# Reshaping a helical minibinder against a Marinoscillum response regulator

The starting design is a 63-residue minibinder that lays two helices against a response regulator from Marinoscillum.

Target: MDRMTCIAIDDDSLFLRTIKLYLDQMDWVVLKETFTNPVRAAKGILQLQPQLILVDYEMPLVDGDYLIDWIKPKLDLMKRKPFIVLLSAVDEPPKTLLNNVDGFINKSMVRDIESLEVVLKELVHQKIA

Starting design: RRRRRREAVEALLQILFRNFLRRQELAGAEGAEEIYRREDEEEDRMIRRLEEEEEEEEEEEEQ

Predicted structure:
């Protein structure tokens, strides 16, 4: 079965370890790499061409909205358009950012593997439909 | 200072995209792997410089 390739971008390395632990137990996704630096993440997006991008909003160097704005016009050059999920502790991200992503998950909802998997599957299912 | 760092980030992102486009054009060509390796090393060096500049700024703010 084809698994959805994924990257996760967040300046909090402990949160990235949690995300890796959870995603490794899901049989439909492969976490290829995690990034704490959004510029390194930009390079990774181009090289790995992931199908799923989990991206935080507040990061050093470049906020997540800038990174998404940079990649969005380039998506037509990719083999498959990535599904972009904003995964952030911010309760109300800017509306312009929310309009540029395919889904939003508040980090407070990430309590265990099942909670994350249910939300991610719902978001991915909606995009496919 | 932040404007200068933003300009440096923007320039680096342009280089990343330019190199991405070049790799698409060179896919499978003889010598392409050496070009990819050299570009990859240059990209990593530039990103490391930005990371070092950020660490220096954070240290200055904490003092």
């Amino acid at each position: 079965m084809d698994r959805m390739t994924c990257i996760a971008i967040d300046d909090d390395s402990l949160f990235l370890r949690t995300i890796k632990l959870y995603l490794d137990q899901m049989d439909w996704v492969v976490l290829k790499e995690t990034f704490t630096n959004p510029v390194r993440a930009a390079k990774g997006i181009l090289q790995l061409q992931p199908q799923l991008i989990l991206v935080d909003y507040e990061m050093p160097l470049v906020d997540g909205d800038y990174l998404i704005d940079w990649i969005k016009p380039k998506l037509d050059l990719m083999k498959r358009k990535p599904f972009i999920v904003l995964l952030s502790a911010v309760d109300e991200p800017p509306k312009t950012l929310l309009n540029n992503v395919d889904g939003f998950i508040n980090k407070s909802m990430v309590r265990d593997i099942e909670s994350l998997e249910v939300v991610l599957k719902e978001l991915v299912h909606q995009k496919i439909a | 200072r932040r404007r200068r760092r933003r300009e440096a980030v923007e320039a680096l992102l342009q280089i990343l995209f330019r190199n991405f486009l070049r790799r698409q054009e060179l896919a499978g060509a003889e010598g392409a792997e050496e070009i990819y390796r050299r570009e990859d090393e240059e990209e990593d060096r530039m990103i490391r410089r930005l990371e070092e500049e950020e660490e220096e700024e954070e240290e200055e703010e904490e003092q």

Binder helix 1 presents mostly hydrophobic side chains to target V39, L46, V62, Y66, W70 and L77. Helix 2 sets acidic residues against target R40 and K43.

Every structure and binding effect here is a model's prediction, with no experiment behind it. Each trial makes substitutions in the incumbent, the best design so far, and is compared with it.

## Trial 1: D44→Q, I47→Y

Problem: Binder D44 forms salt bridges with target R40 and K43, while I47 rests on target V39 and R40. What do glutamine and tyrosine do here?

Solution: The pair is predicted to diminish binding. Q44 hydrogen-bonds to target R40 and Y47 keeps the old contacts, but binder D40 loses hydrogen bonds. The bulkier ring may displace helix 2.

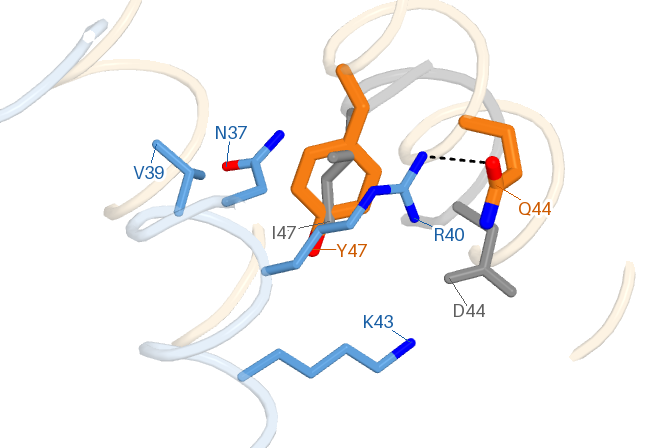
I47→Y and D44→Q near target V39, R40 and K43, with old side chains gray, new ones orange and target residues blue. These views use one predicted model apiece and draw its polar contacts as dashes; a bond that most other predictions lack is treated as absent in the text.

## Trial 2: R6→K, F20→Q, E51→D

Problem: Binder R6 touches target Y66, F20 touches target L46, and E51 bonds to target N37 and R40. Can smaller side chains serve?

Solution: Together they are predicted to diminish binding. Q20 finds a hydrogen bond to the backbone of target L46, but K6 lets go and D51, probably too short, loses the salt bridge to target R40.

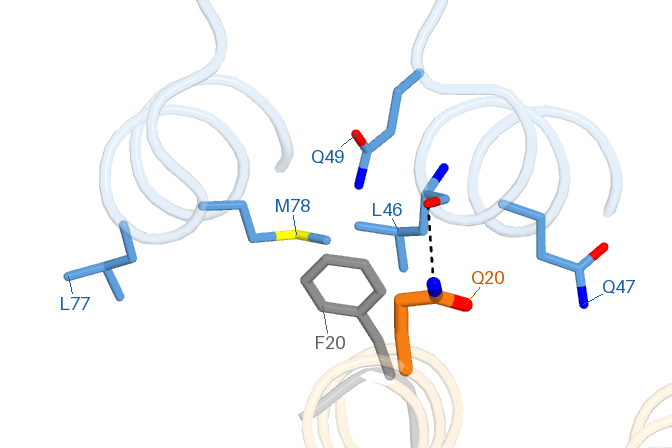
F20→Q beside target L46, Q47 and M78.

## Trial 3: R5→K, L13→P, R48→K

Problem: Binder R5 lies on target L61, L13 on target Y66 and W70, and R48 near the like-charged target R40. How do two lysines and a proline fare?

Solution: Predicted binding diminishes. Neither lysine holds a contact, and P13 keeps target W70 but loses Y66. Proline may also strain helix 1.

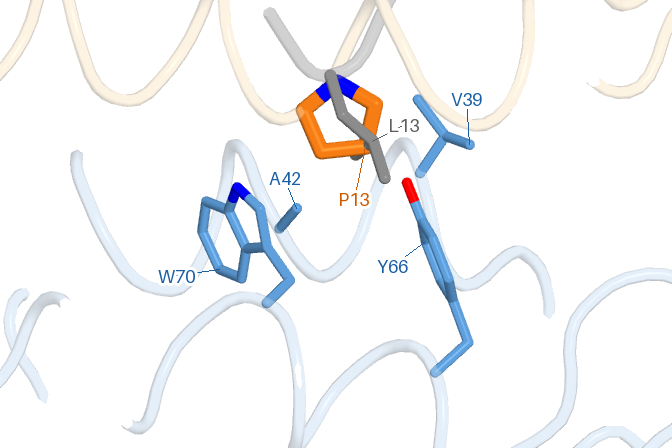
L13→P near target Y66 and W70.

## Trial 4: F20→I, I47→W

Problem: Binder F20 covers target L46, and I47 meets target V39 and R40. What if the first shrinks and the second grows?

Solution: This is predicted to diminish binding sharply, and no reliable bound arrangement emerges. Crowding by tryptophan is plausible, though the lost phenylalanine could also matter.

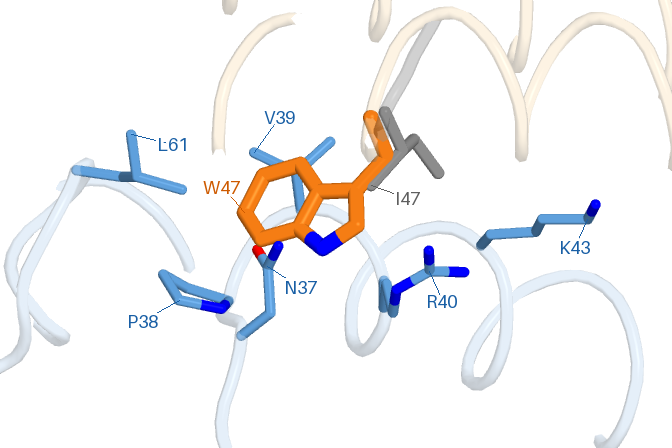
I47→W near target V39 and R40, with the variant overlaid on the incumbent's pose.

## Trial 5: D44→N, I47→L, E54→H

Problem: Binder D44 pairs with target R40 and K43, I47 contacts target V39 and R40, and E54 leans on target L61. Does a less acidic helix 2 suit them?

Solution: The trio is predicted to boost binding and becomes the incumbent. N44 hydrogen-bonds to target K43, L47 and H54 keep their predecessors' partners, and binder L50 now reaches target V39 and L61. Closer hydrophobic packing may outweigh the lost salt bridges, but no substitution can be credited alone.

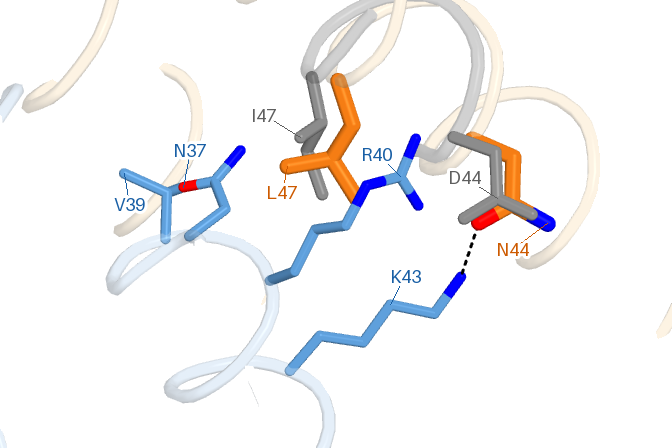
I47→L and D44→N beside target V39, R40 and K43.

## Trial 6: L16→W, Q24→F, L47→D

Problem: Binder L16 touches target A42 and K43, Q24 hydrogen-bonds to the backbone of target L77, and L47 covers target V39 and R40. Is there a place for two rings and an acid?

Solution: Predicted binding diminishes greatly, leaving no trustworthy complex. Tryptophan may not fit, phenylalanine's side chain cannot make that hydrogen bond, and aspartate is poor company for a valine.

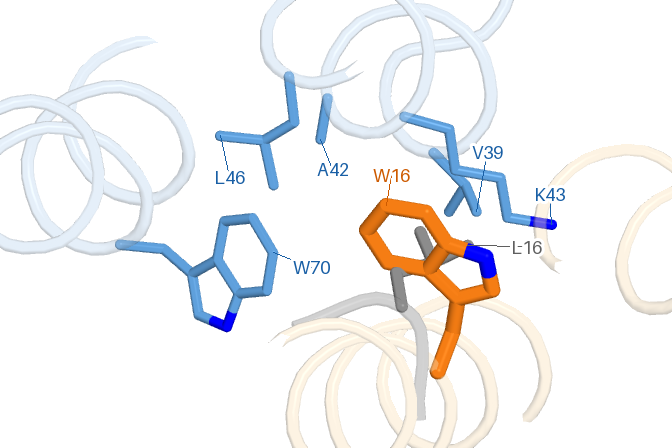
L16→W near target A42, K43 and L46.

## Trial 7: V9→L, F17→E

Problem: Binder V9 sits on target V39 and V62, and F17 on target K74 and L77. With leucine at 9, can a charge replace the ring?

Solution: The substitutions are predicted to diminish binding steeply. L9 keeps its partners, while E17 forms a salt bridge with target K74 but leaves L77. An exposed ion pair probably cannot repay the lost hydrophobic contact.

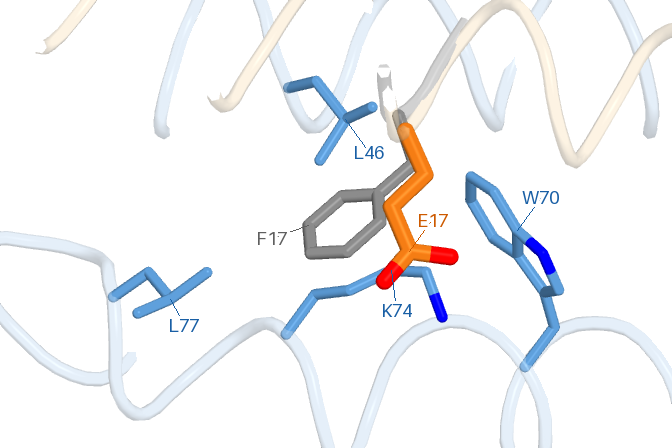
F17→E beside target K74 and L77.

## Trial 8: L13→I, F17→I, D40→N

Problem: Binder L13 meets target W70, F17 spans target K74 and L77, and D40 bonds to target K43 and Q47. What about two isoleucines and an amide?

Solution: Binding is predicted to diminish greatly. I13 still touches target W70, but I17 trades target L77 for I71, and N40 keeps only a hydrogen bond to target K43. Shorter reach and lost charge may both contribute.

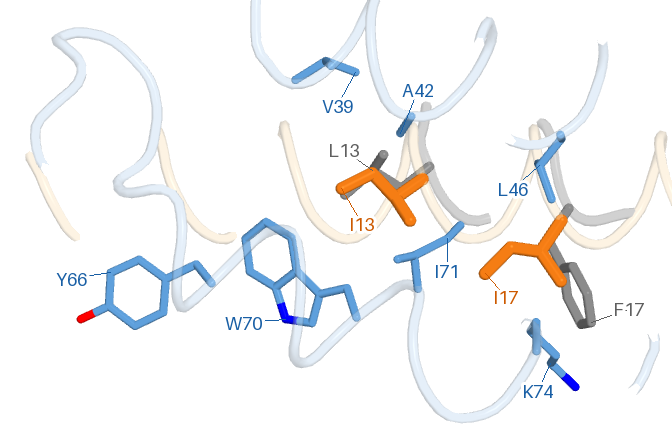
F17→I and L13→I near target W70, I71 and K74.

## Trial 9: R1→S, R6→M

Problem: Binder R1 has no lasting target contact, and R6 now only grazes target Y66. What follows from removing both charges?

Solution: The change is predicted to boost binding, giving a new incumbent. S1 stays free, while M6 settles onto target V62 and Y66. Methionine's flexible, nonpolar chain is the likelier cause, though it is not tested alone.

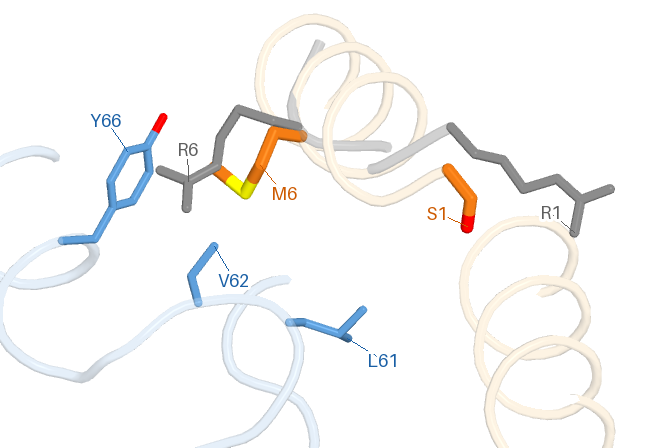
R6→M and R1→S, with target L61, V62 and Y66.

## Trial 10: L16→Y, E43→A, R48→E

Problem: Binder L16 and E43 both lie against target K43, E43 through a salt bridge, while R48 brushes target R40. How does rearranging bulk and charge work out?

Solution: It is predicted to diminish binding. Y16 adds target V39, but A43 and E48 hold nothing, and binder Q24 and D40 lose hydrogen bonds. The missing salt bridge is a likely contributor.

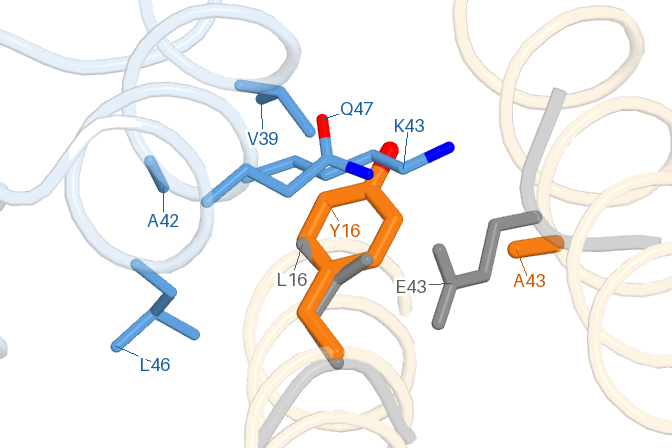
L16→Y and E43→A around target V39 and K43.

## Trial 11: F17→W, E43→D

Problem: Binder F17 contacts target K74 and L77, and E43 pairs with target K43. What do a larger ring and a shorter acid bring?

Solution: Predicted binding diminishes. W17 adds target L46 and D43 keeps the salt bridge, but binder Q24 and D40 each lose a backbone hydrogen bond. The contacts do not clearly assign the cause.

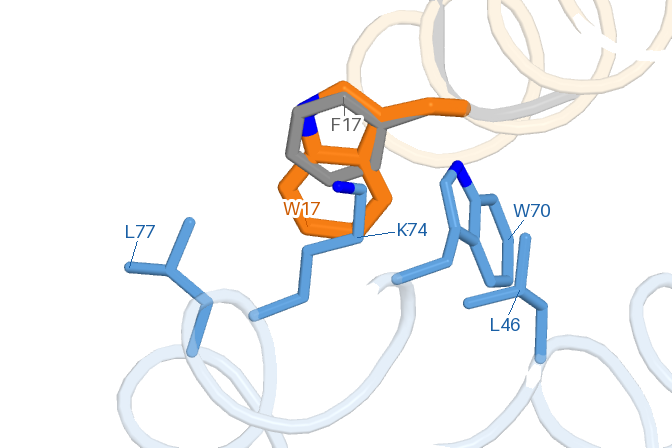
F17→W among target L46, K74 and L77.

## Trial 12: L13→D, F17→W, E51→K

Problem: Binder L13 lies on target Y66 and W70, F17 on target K74 and L77, and E51 bonds to target N37 and R40. Can new charges accompany tryptophan?

Solution: The set is predicted to diminish binding severely, with no dependable docking. Aspartate would face aromatic rings and lysine would face target R40, both probably unfavorable.

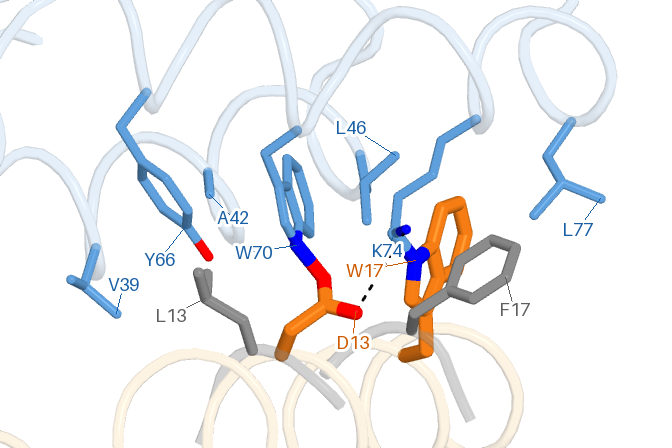
F17→W and L13→D near target Y66, W70, K74 and L77.

## Trial 13: V9→I, L13→I, F17→V

Problem: Binder V9 touches target V39 and V62, L13 target Y66 and W70, and F17 target K74 and L77. Do β-branched replacements fit?

Solution: They are predicted to diminish binding sharply. I9 gains target L61, but I13 loses target Y66 and V17 loses target L77. Hydrophobicity without the same shape and reach seems insufficient.

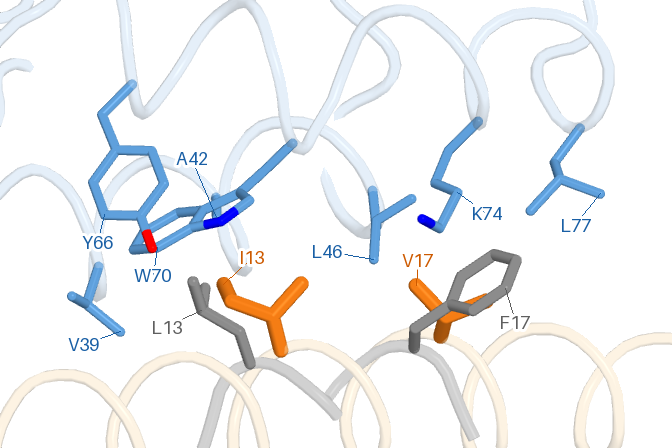
F17→V and L13→I near target Y66, W70, K74 and L77.

## Trial 14: F20→L, D40→M, E51→T

Problem: Binder F20 rests on target L46, D40 bonds to target K43 and Q47, and E51 to target N37 and R40. What happens with a smaller hydrophobe and two neutral residues?

Solution: Predicted binding diminishes greatly. L20 keeps target L46, but M40 and T51 only skim the surface, and binder F17 slips off target L77. Losing both salt bridges probably explains much of this.

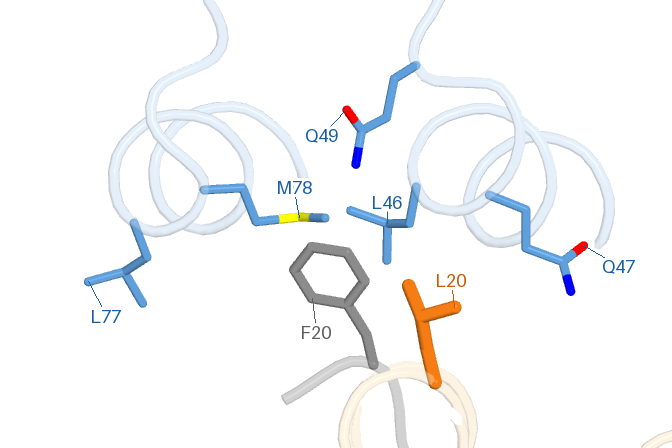
F20→L beside target L46 and L77.

## Trial 15: F17→W, R23→D

Problem: Binder F17 covers target K74 and L77, while R23 scarcely reaches target Q47. How does tryptophan fare alongside this charge reversal?

Solution: Predicted binding is essentially unchanged, and the incumbent stays. W17 adds target L46, D23 makes no lasting contact, and binder Q24 and D40 each lose a hydrogen bond. Tryptophan appears tolerated, which points toward E43→D as the cost in trial 11.

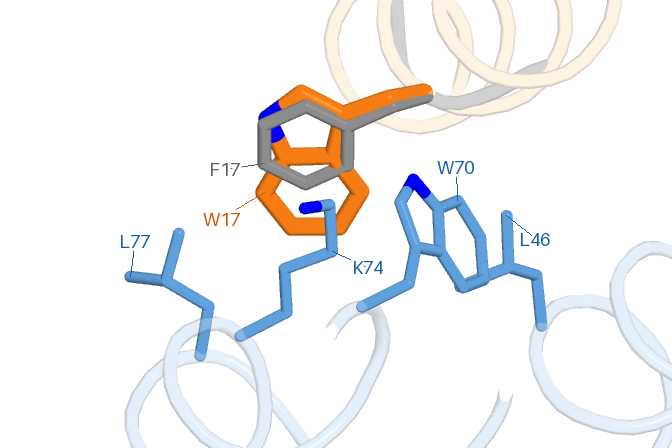
F17→W with target L46, W70, K74 and L77.

## Trial 16: F17→Y, E43→A

Problem: Binder F17 meets target K74 and L77, and E43 forms a salt bridge with target K43. What comes of adding a hydroxyl and removing the acid?

Solution: This pairing is predicted to diminish binding. Y17 keeps both partners, but A43 hardly reaches target K43, and binder D40 and N44 lose hydrogen bonds to that lysine. As in trial 10, alanine is the likelier cause.

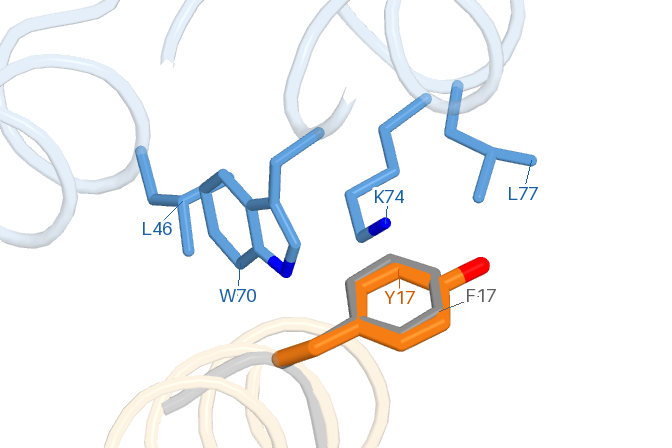
F17→Y beside target K74 and L77.

## Trial 17: L12→T, F17→W, R48→D

Problem: Binder L12 touches target V39, F17 touches target K74 and L77, and R48 grazes target R40. What do threonine, tryptophan and aspartate offer together?

Solution: Binding is predicted to stay about level, so the incumbent remains. T12 keeps target V39, W17 adds target L46, and D48 forms a salt bridge with target R40. The contacts do not explain why these additions bring no gain.

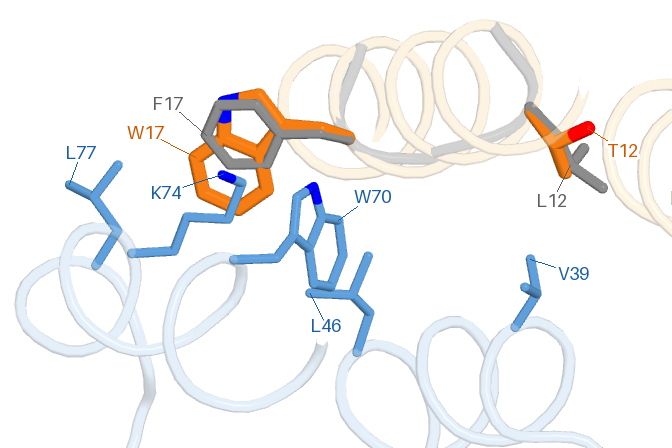
F17→W and L12→T near target V39, L46, K74 and L77.

## What this target wants

The best design is that of trial 9, carrying R1→S, R6→M, D44→N, I47→L and E54→H. It is predicted to bind far better than the start, with a confidently modelled interface.

Final design: SRRRRMEAVEALLQILFRNFLRRQELAGAEGAEEIYRREDEEENRMLRRLEEEHEEEEEEEEQ

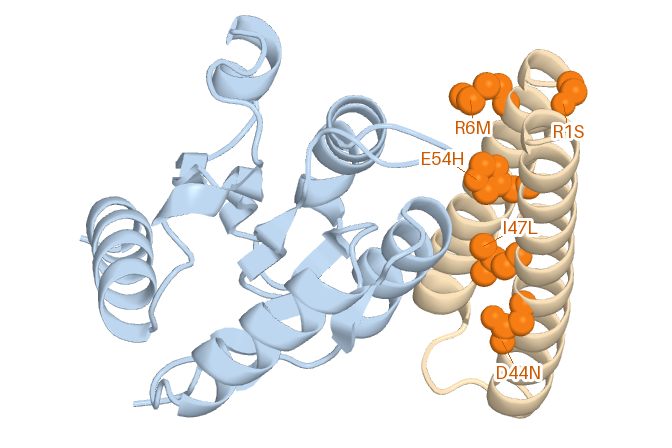
The final complex, with the target pale blue, the binder pale orange and side chains that differ from the start as orange spheres.

On binder helix 1, the predictions favor a hydrophobic face: M6 and V9 against target V62, L13 against target Y66 and W70, and F20 against target L46. Position 17 suits a large aromatic that spans target K74 and L77, with tryptophan apparently tolerated but no better than phenylalanine.

On helix 2, they favor leucine at 47, joined by L50 over target V39, with N44 and H54 nearby. They also favor keeping binder D40 and E43 against target K43, and E51 against target R40.

Although substitutions always come in groups, the predictions argue against shortening or neutralizing those acids, placing rings or a charge at binder position 47, putting proline, aspartate or isoleucine at 13, and giving up the aromatic ring at 17.